# Nanobody mutations against a Microcystis calcium-binding protein

A glutamine in the middle of a strand marks this site on a calcium-binding protein from Microcystis. The starting nanobody reaches it with both CDR1 and CDR3.

Target sequence: MADFYGTSGNNTINRIGSNTNDRLFGLNGNDTLTGGNGNDWLQGASGGAGTTAHIDLDVLLGGGGTDYYVLGTGNTSFYMSSGYATLREFDIRYDWVVLANGIDYYSSRIQLQTINISGGSAADTLISLDGNLIGVIEDRNFTTVDRGQLFLNSNQVTQGW

Starting nanobody: QVQLQESGGGLVQAGGSLRLSCAASAAVYNANMLGWYRQAPGKERAAAAAAFRSGSVIAADSVKGRFTISRDNAKNTVYLQMNSLKPEDTAVYYCAAYSSNSDEPDYWGQGTQVTVSS

In silico complex, binder last:
Amino acid sequence: MADFYGTSGNNTINRIGSNTNDRLFGLNGNDTLTGGNGNDWLQGASGGAGTTAHIDLDVLLGGGGTDYYVLGTGNTSFYMSSGYATLREFDIRYDWVVLANGIDYYSSRIQLQTINISGGSAADTLISLDGNLIGVIEDRNFTTVDRGQLFLNSNQVTQGW
Amino acid sequence: QVQLQESGGGLVQAGGSLRLSCAASAAVYNANMLGWYRQAPGKERAAAAAAFRSGSVIAADSVKGRFTISRDNAKNTVYLQMNSLKPEDTAVYYCAAYSSNSDEPDYWGQGTQVTVSS
């Protein structure tokens, strides 16, 4: 397991071809994170959205394996002021969208809408929390899946693989 | 009863600007997402931009940097500011709203024509 950190600027962290379980942290700015193979942690934002108004337009690509597309950790939800994460090539059989602790992803606080607005010609799933766009799953329609197959809270993530 | 009403369409020269308005009833304006769709001649209706209740926005790649969606909560109105217009932006523009988890908007306006001449 290796940790890779960006800066407060726009960063690219590209682990394509890696077979290790990596943790990628984009911090502030518009970041592009590619995990490669392995089970990866992709965190485009640096938390604290409620205290600092930053635009974080991040692109997350987990690649092969079981990957965690992180939209919140601890008690902090990312993207709540502006910005959002774009989740590319999401594979619901293996991958997870990670939310802050205490977010009941079966509640009406989480809403899913399908719209074709990003990526290819297939519909996308737009994830909002309390009326804030936090994530876009490109070219996937997950509005009718069991949300327990899609979401985890950060304290539910088992990182021993 | 009209729940979404577009206005502001018209004829404009390429490179020009136009601002569309969508007046919504109070109930529809509180929908989770309001958006602008467009239908060019011979094409399917496609999303151009969307705004969420709390102010988050997203735009299609074809209009990013040229079109800006915004809201005026005091007037229950959503705007589409269209700059650097091209002839391929010629379309009927529709306001739409999602109030539930679904694959399509729950409400549509009647549309307003935008024509961009070369």

All structures and changes in binding described here are computed, and none has been measured. Residues are numbered sequentially along each chain, not by an antibody scheme.

The glutamine is target Q113. Nearby, target I115, I117, L126 and L133 offer a hydrophobic surface to the nanobody's CDR2 and framework. Each round mutates the current lead, initially the starting nanobody, and is compared with it. Mutated positions always belong to the nanobody.

## S to H at position 56

S56 in CDR2 rests against target L133 and hydrogen-bonds to its backbone. With histidine here, predicted binding is reduced.

H56 keeps those contacts, bonds to the backbone of target Y79 and G83, and lies against M80, S81, S82 and N132. However, nanobody S54 loses its backbone bond to target G131, and nanobody D103 its bond to target T114. The larger ring may gain its contacts by displacing others.

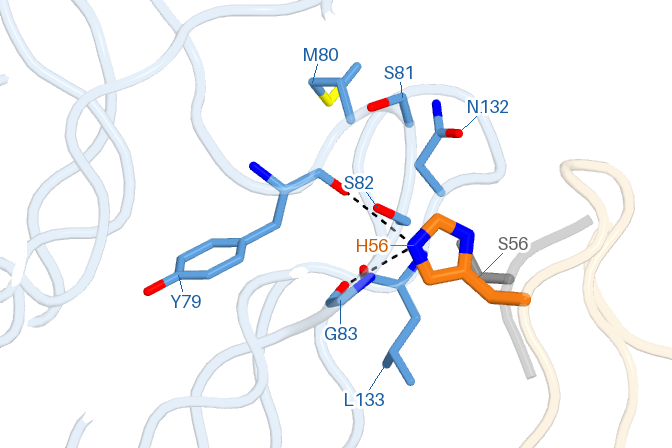
S to H at position 56 near target Y79 to G83, N132 and L133, with the old side chain gray, the new one orange and target residues blue. Throughout, dashed lines are the polar contacts of just the one model drawn; the discussion ignores those that don't recur across predictions.

## F to Q at position 52, S to D at position 54

F52 covers target L126, S128 and L133, while S54 touches target N132 and shares a backbone hydrogen bond with G131. The double mutant comes out far behind in the prediction.

It cannot be placed reliably on the target. Putting a polar amide against leucines is a plausible cause, though the new charge at 54 could also contribute.

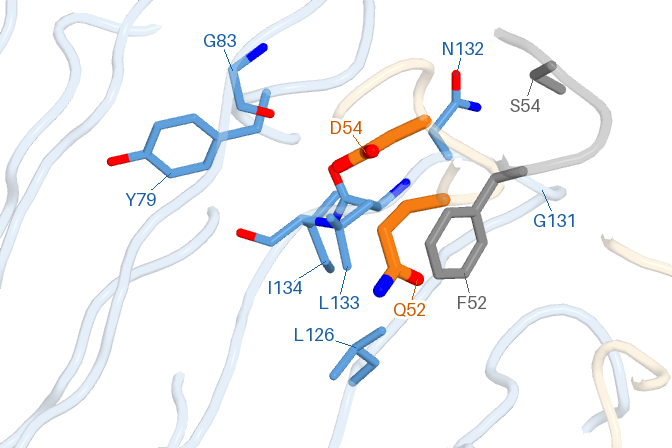
F to Q at position 52 and S to D at position 54, overlaid on the earlier pose near target L126, G131, N132 and L133.

## N to D at position 32, N to P at position 101

N32 in CDR1 sits against target Q111 and hydrogen-bonds to Q113 and S128. N101 in CDR3 bonds to the backbone of target L112. Predicted binding is sharply reduced.

Those bonds disappear: D32 only grazes target Q111 and G131, and P101 grazes Q111. Neither an aspartate side chain nor proline can donate a hydrogen bond as asparagine does, which may explain the loss, but their effects are not separated.

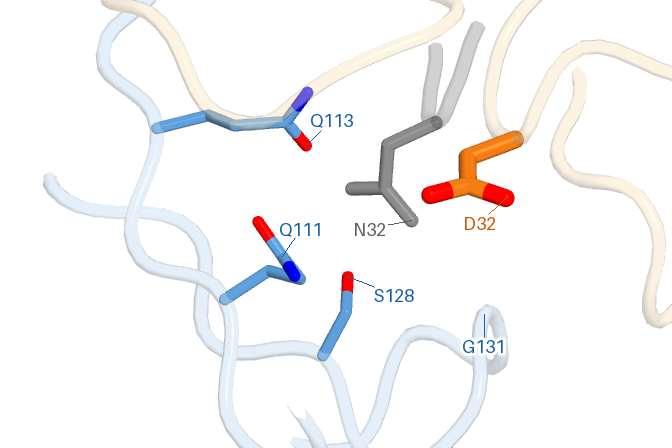
N to D at position 32, with target Q111, Q113, S128 and G131.

## A to F at position 50

A50 in CDR2 scarcely reaches target I117. Phenylalanine is expected to enhance affinity, and this variant becomes the current lead.

F50 lies against target I115. Nanobody M33 also gains contact with target L126, and nanobody S56 with target N132. The ring probably fills space over a hydrophobic surface that alanine is too short to cover.

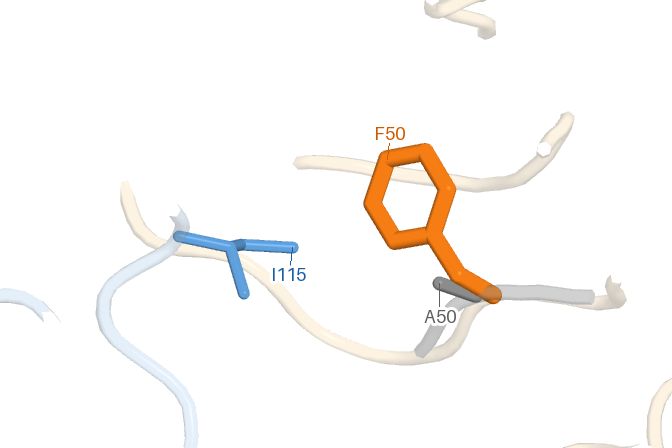
A to F at position 50, with target I115.

## S to A at position 102

S102 in CDR3 makes only glancing contact with target Q113. Predicted binding is unchanged with alanine, so the current lead keeps serine.

A102 forms backbone hydrogen bonds with target L112 and T114, without evident benefit. The serine hydroxyl appears dispensable.

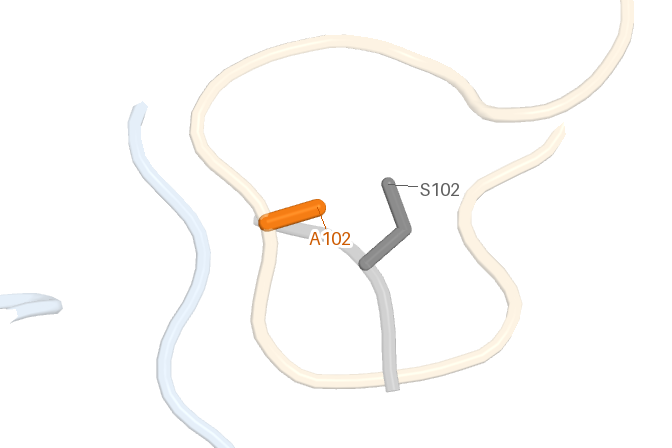
S to A at position 102, with no target residue near enough to draw.

## S to Y at position 56, I to M at position 58, S to R at position 102

S56 touches target N132 and L133 and bonds to the L133 backbone. I58 nestles among target Y84, I117 and L133, and S102 brushes target Q113. Together these mutations are expected to reduce affinity greatly.

No dependable binding arrangement emerges. Tyrosine may crowd position 56, as histidine seems to, but flexible methionine or bulky, charged arginine could matter as much.

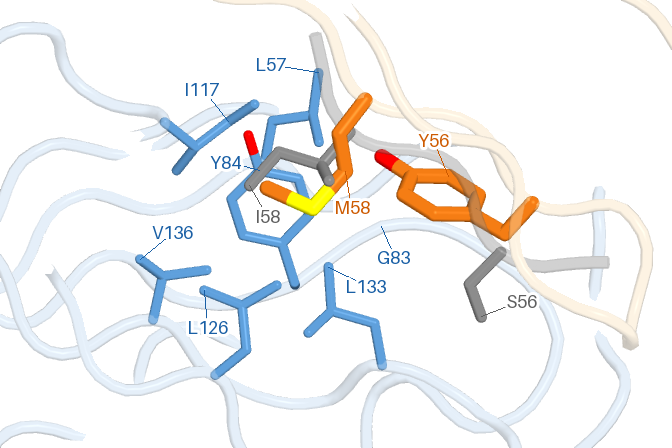
I to M at position 58 and S to Y at position 56, with target Y84, I117, L126 and L133.

## R to N at position 53, Y to F at position 98, D to Y at position 103

R53 skims target D130 and G131. Y98 leans on target Q113 and bonds to the T114 backbone, and D103 hydrogen-bonds to target T143. The variant comes out level in the prediction and is not kept.

N53 grazes target G131, and F98 contacts target Q113 and I115. Y103 bonds to the backbone of target T114 and T143 and lies against T143 and T144. Meanwhile, nanobody N32 loses its bonds to target Q113 and S128, and nanobody A47 leaves target I115. The gains and losses may cancel.

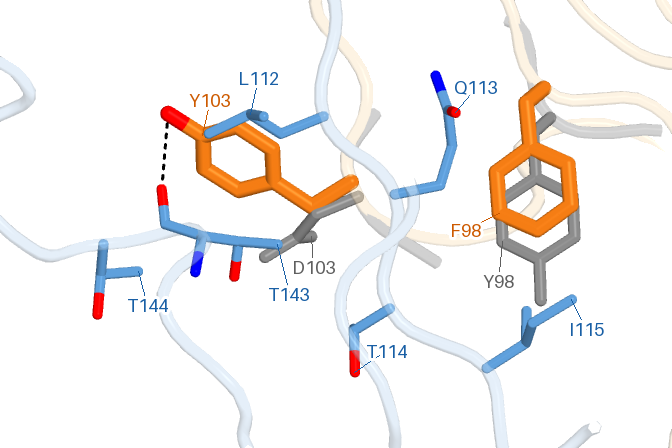
D to Y at position 103 and Y to F at position 98, with target L112 to I115, T143 and T144.

## R to N at position 53, S to G at position 54

R53 lies at the fringe of target D130 and G131. In the current lead, S54 hydrogen-bonds to the backbone of both and rests on G131. Predicted binding is improved, and both mutations carry forward.

N53 hardly meets the target, and G54 retains only the backbone bond with target G131, so contacts do not explain the gain. Glycine might let the CDR2 turn adopt a less strained shape, but neither mutation is tested alone.

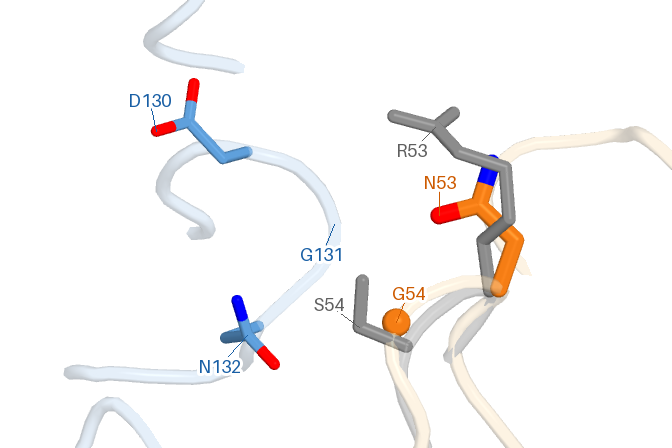
S to G at position 54 and R to N at position 53, with target D130, G131 and N132.

## S to G at position 100

S100 hydrogen-bonds through its backbone to target Q113. Glycine leaves predicted binding unchanged and is not adopted.

G100 makes the same bond, which suggests that the main chain does the work here.

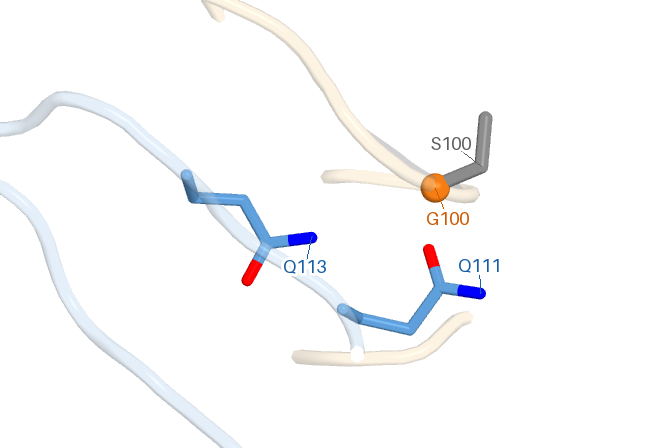
S to G at position 100, with target Q111 and Q113.

## N to S at position 101

N101 now bonds to target R147 as well as the L112 backbone. The prediction puts serine about even with asparagine, and the current lead stays.

S101 preserves these bonds, adds hydrogen bonds to target Q111 and touches L112. A smaller polar residue apparently serves equally well, although the extra contacts bring no clear advantage.

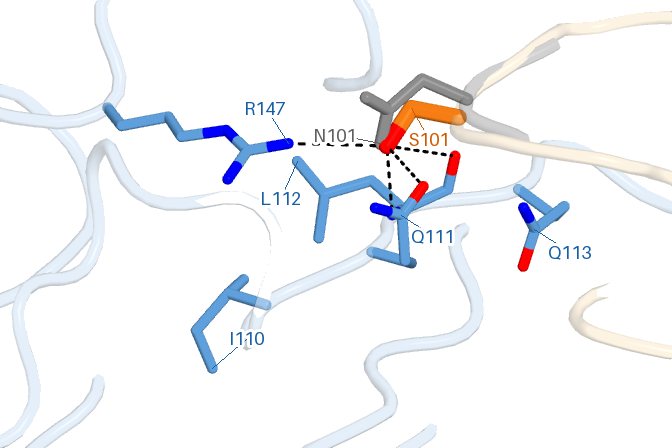
N to S at position 101, with target I110 to Q113 and R147.

## M to L at position 33, N to S at position 101, S to A at position 102

M33 in CDR1 contacts target Q113 and L126. N101 bonds to target L112 and R147, and S102 now shares a backbone bond with target T114. This combination comes out ahead in the prediction and becomes the current lead.

L33 touches only target Q113. S101 hydrogen-bonds to target Q111, L112 and R147, while A102 pairs with the backbone of target L112 and T114. Nanobody framework residues Y37 and A47 lose contact with target I115, and A47 also with I117.

Small residues may help CDR3 lie along the target strand. Each CDR3 mutation is neutral alone in earlier rounds, however, so the gain could come from leucine or from the combination.

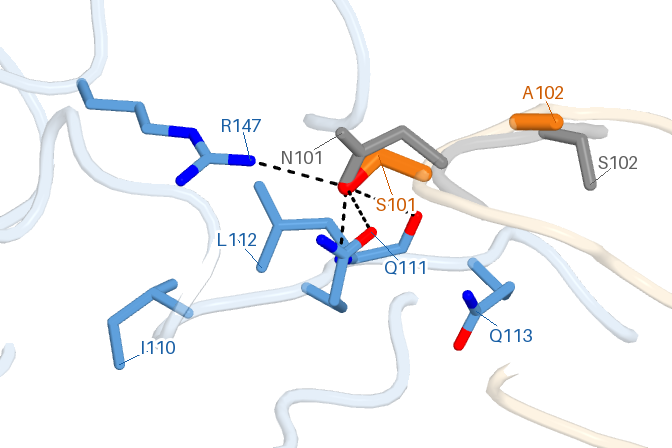
N to S at position 101 and S to A at position 102, with target I110 to Q113 and R147.

## S to Y at position 101, A to L at position 102

S101 bonds to target Q111, L112 and R147, and A102 to the backbone of target L112 and T114. The pair of mutations is expected to reduce affinity.

Y101 merely brushes target Q113. L102 keeps the bond to target T114 and touches T143, but loses L112. Nanobody S100 also loses its bond to target Q113. The added bulk probably lifts CDR3 away from the strand.

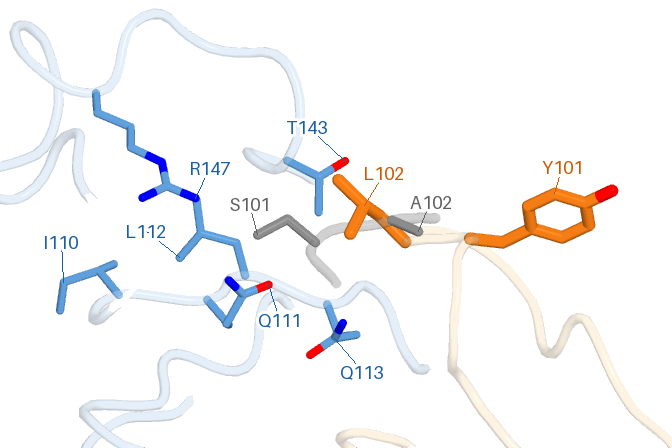
A to L at position 102 and S to Y at position 101, with target I110 to Q113, T143 and R147.

## N to H at position 32, F to H at position 52, G to W at position 55

N32 touches target Q111 and bonds to Q113. F52 covers target L126, S128 and L133, and G55 just reaches target G131. Predicted binding is greatly reduced.

The modelled complex is too uncertain to assign contacts. Histidine may be too polar at 52 or fit poorly at 32, and tryptophan may distort the CDR2 turn.

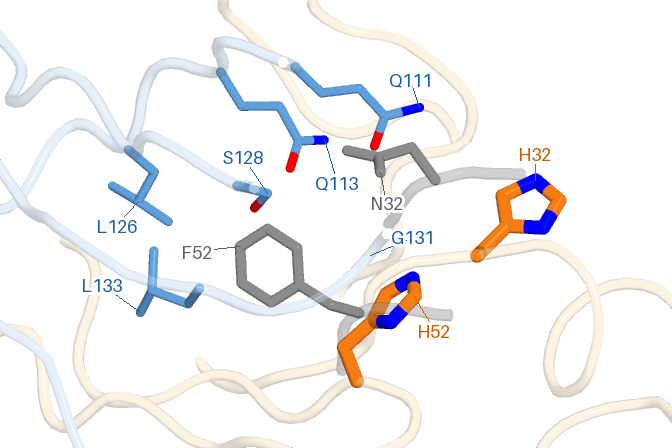
F to H at position 52 and N to H at position 32, with target Q111, Q113, L126, S128 and L133.

## G to F at position 54, Y to G at position 98, A to L at position 102

G54 shares a backbone bond with target G131, Y98 lies over target Q113 and I115, and A102 pairs with target L112 and T114. The variant falls far behind in the prediction.

Its placement on the target is unresolved. Removing the ring at 98 could leave a gap, while larger residues at 54 and 102 could hinder close backbone approach.

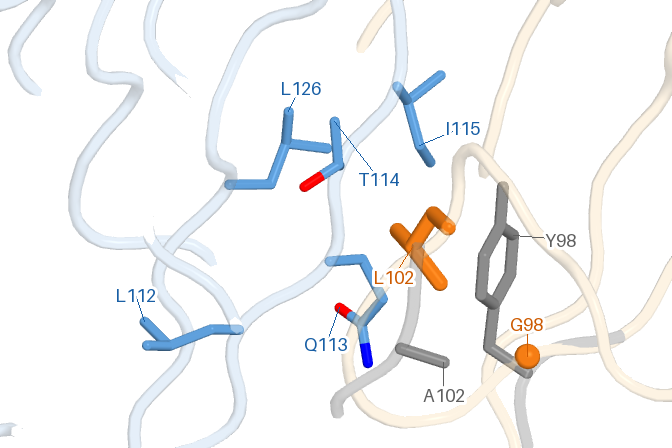
A to L at position 102 and Y to G at position 98, overlaid on the earlier pose near target L112 to I115 and L126.

## F to L at position 52, S to T at position 56, I to L at position 58

All three original residues touch target L133. F52 also meets target L126 and S128, S56 meets N132 and bonds to the L133 backbone, and I58 meets Y84 and I117. These mutations are expected to reduce affinity substantially.

L52 retains only target L133. T56 touches target Y84 and L133 without the backbone bond, while L58 keeps its neighbours and adds target L126. New contacts from nanobody L33, A47 and Y98 do not compensate. Losing the broad ring or the serine's bond may be responsible, suggesting that shape matters here as well as hydrophobicity.

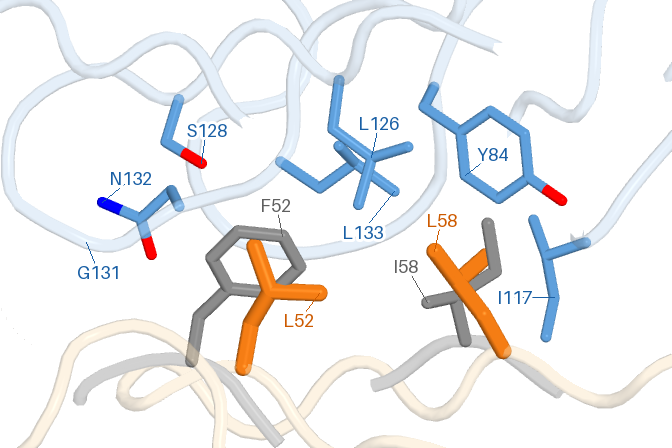
I to L at position 58 and F to L at position 52, with target Y84, I117, L126, S128 and L133.

## The design with L33, F50, N53, G54, S101 and A102

The best design combines A to F at position 50, R to N at 53, S to G at 54, M to L at 33, N to S at 101 and S to A at 102. Its predicted binding is greatly improved over the start, and its interface is modelled with confidence.

Final nanobody: QVQLQESGGGLVQAGGSLRLSCAASAAVYNANLLGWYRQAPGKERAAAAFAFNGGSVIAADSVKGRFTISRDNAKNTVYLQMNSLKPEDTAVYYCAAYSSSADEPDYWGQGTQVTVSS

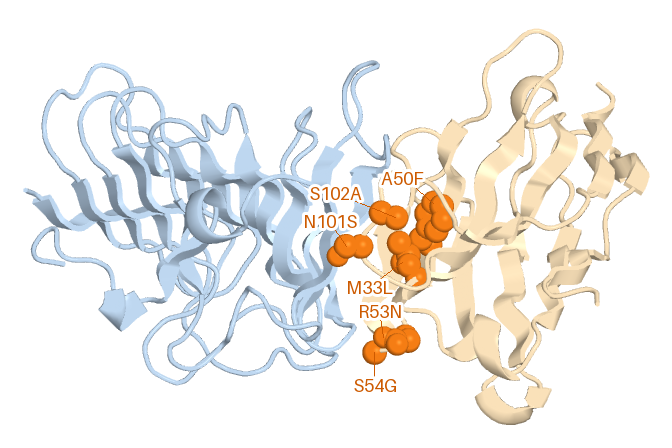
The whole final complex, with the target pale blue, the nanobody pale orange and side chains that differ from the start as orange spheres.

## What this target wants from a binder

The predictions favor hydrophobic cover from CDR2: F50 on target I115, F52 over target L126 and L133, and I58 against target Y84 and I117. Only F50 shows a benefit in isolation. Every variant replacing F52 or I58 falls far behind in the prediction, though always alongside other mutations. Beside the target's G131 to L133 stretch, small G54 and S56 are favored.

Around target Q113, the favored nanobody offers a neutral amide at 32, leucine at 33 and an aromatic ring at 98. Small residues at 100 to 102 hydrogen-bond along the target strand, and nanobody D103 reaches target T114 and T143.

The predictions argue against bulk at 56 or across 101 and 102. With less certainty, they also disfavor removing the rings at 52 and 98, replacing N32, or putting proline at 101.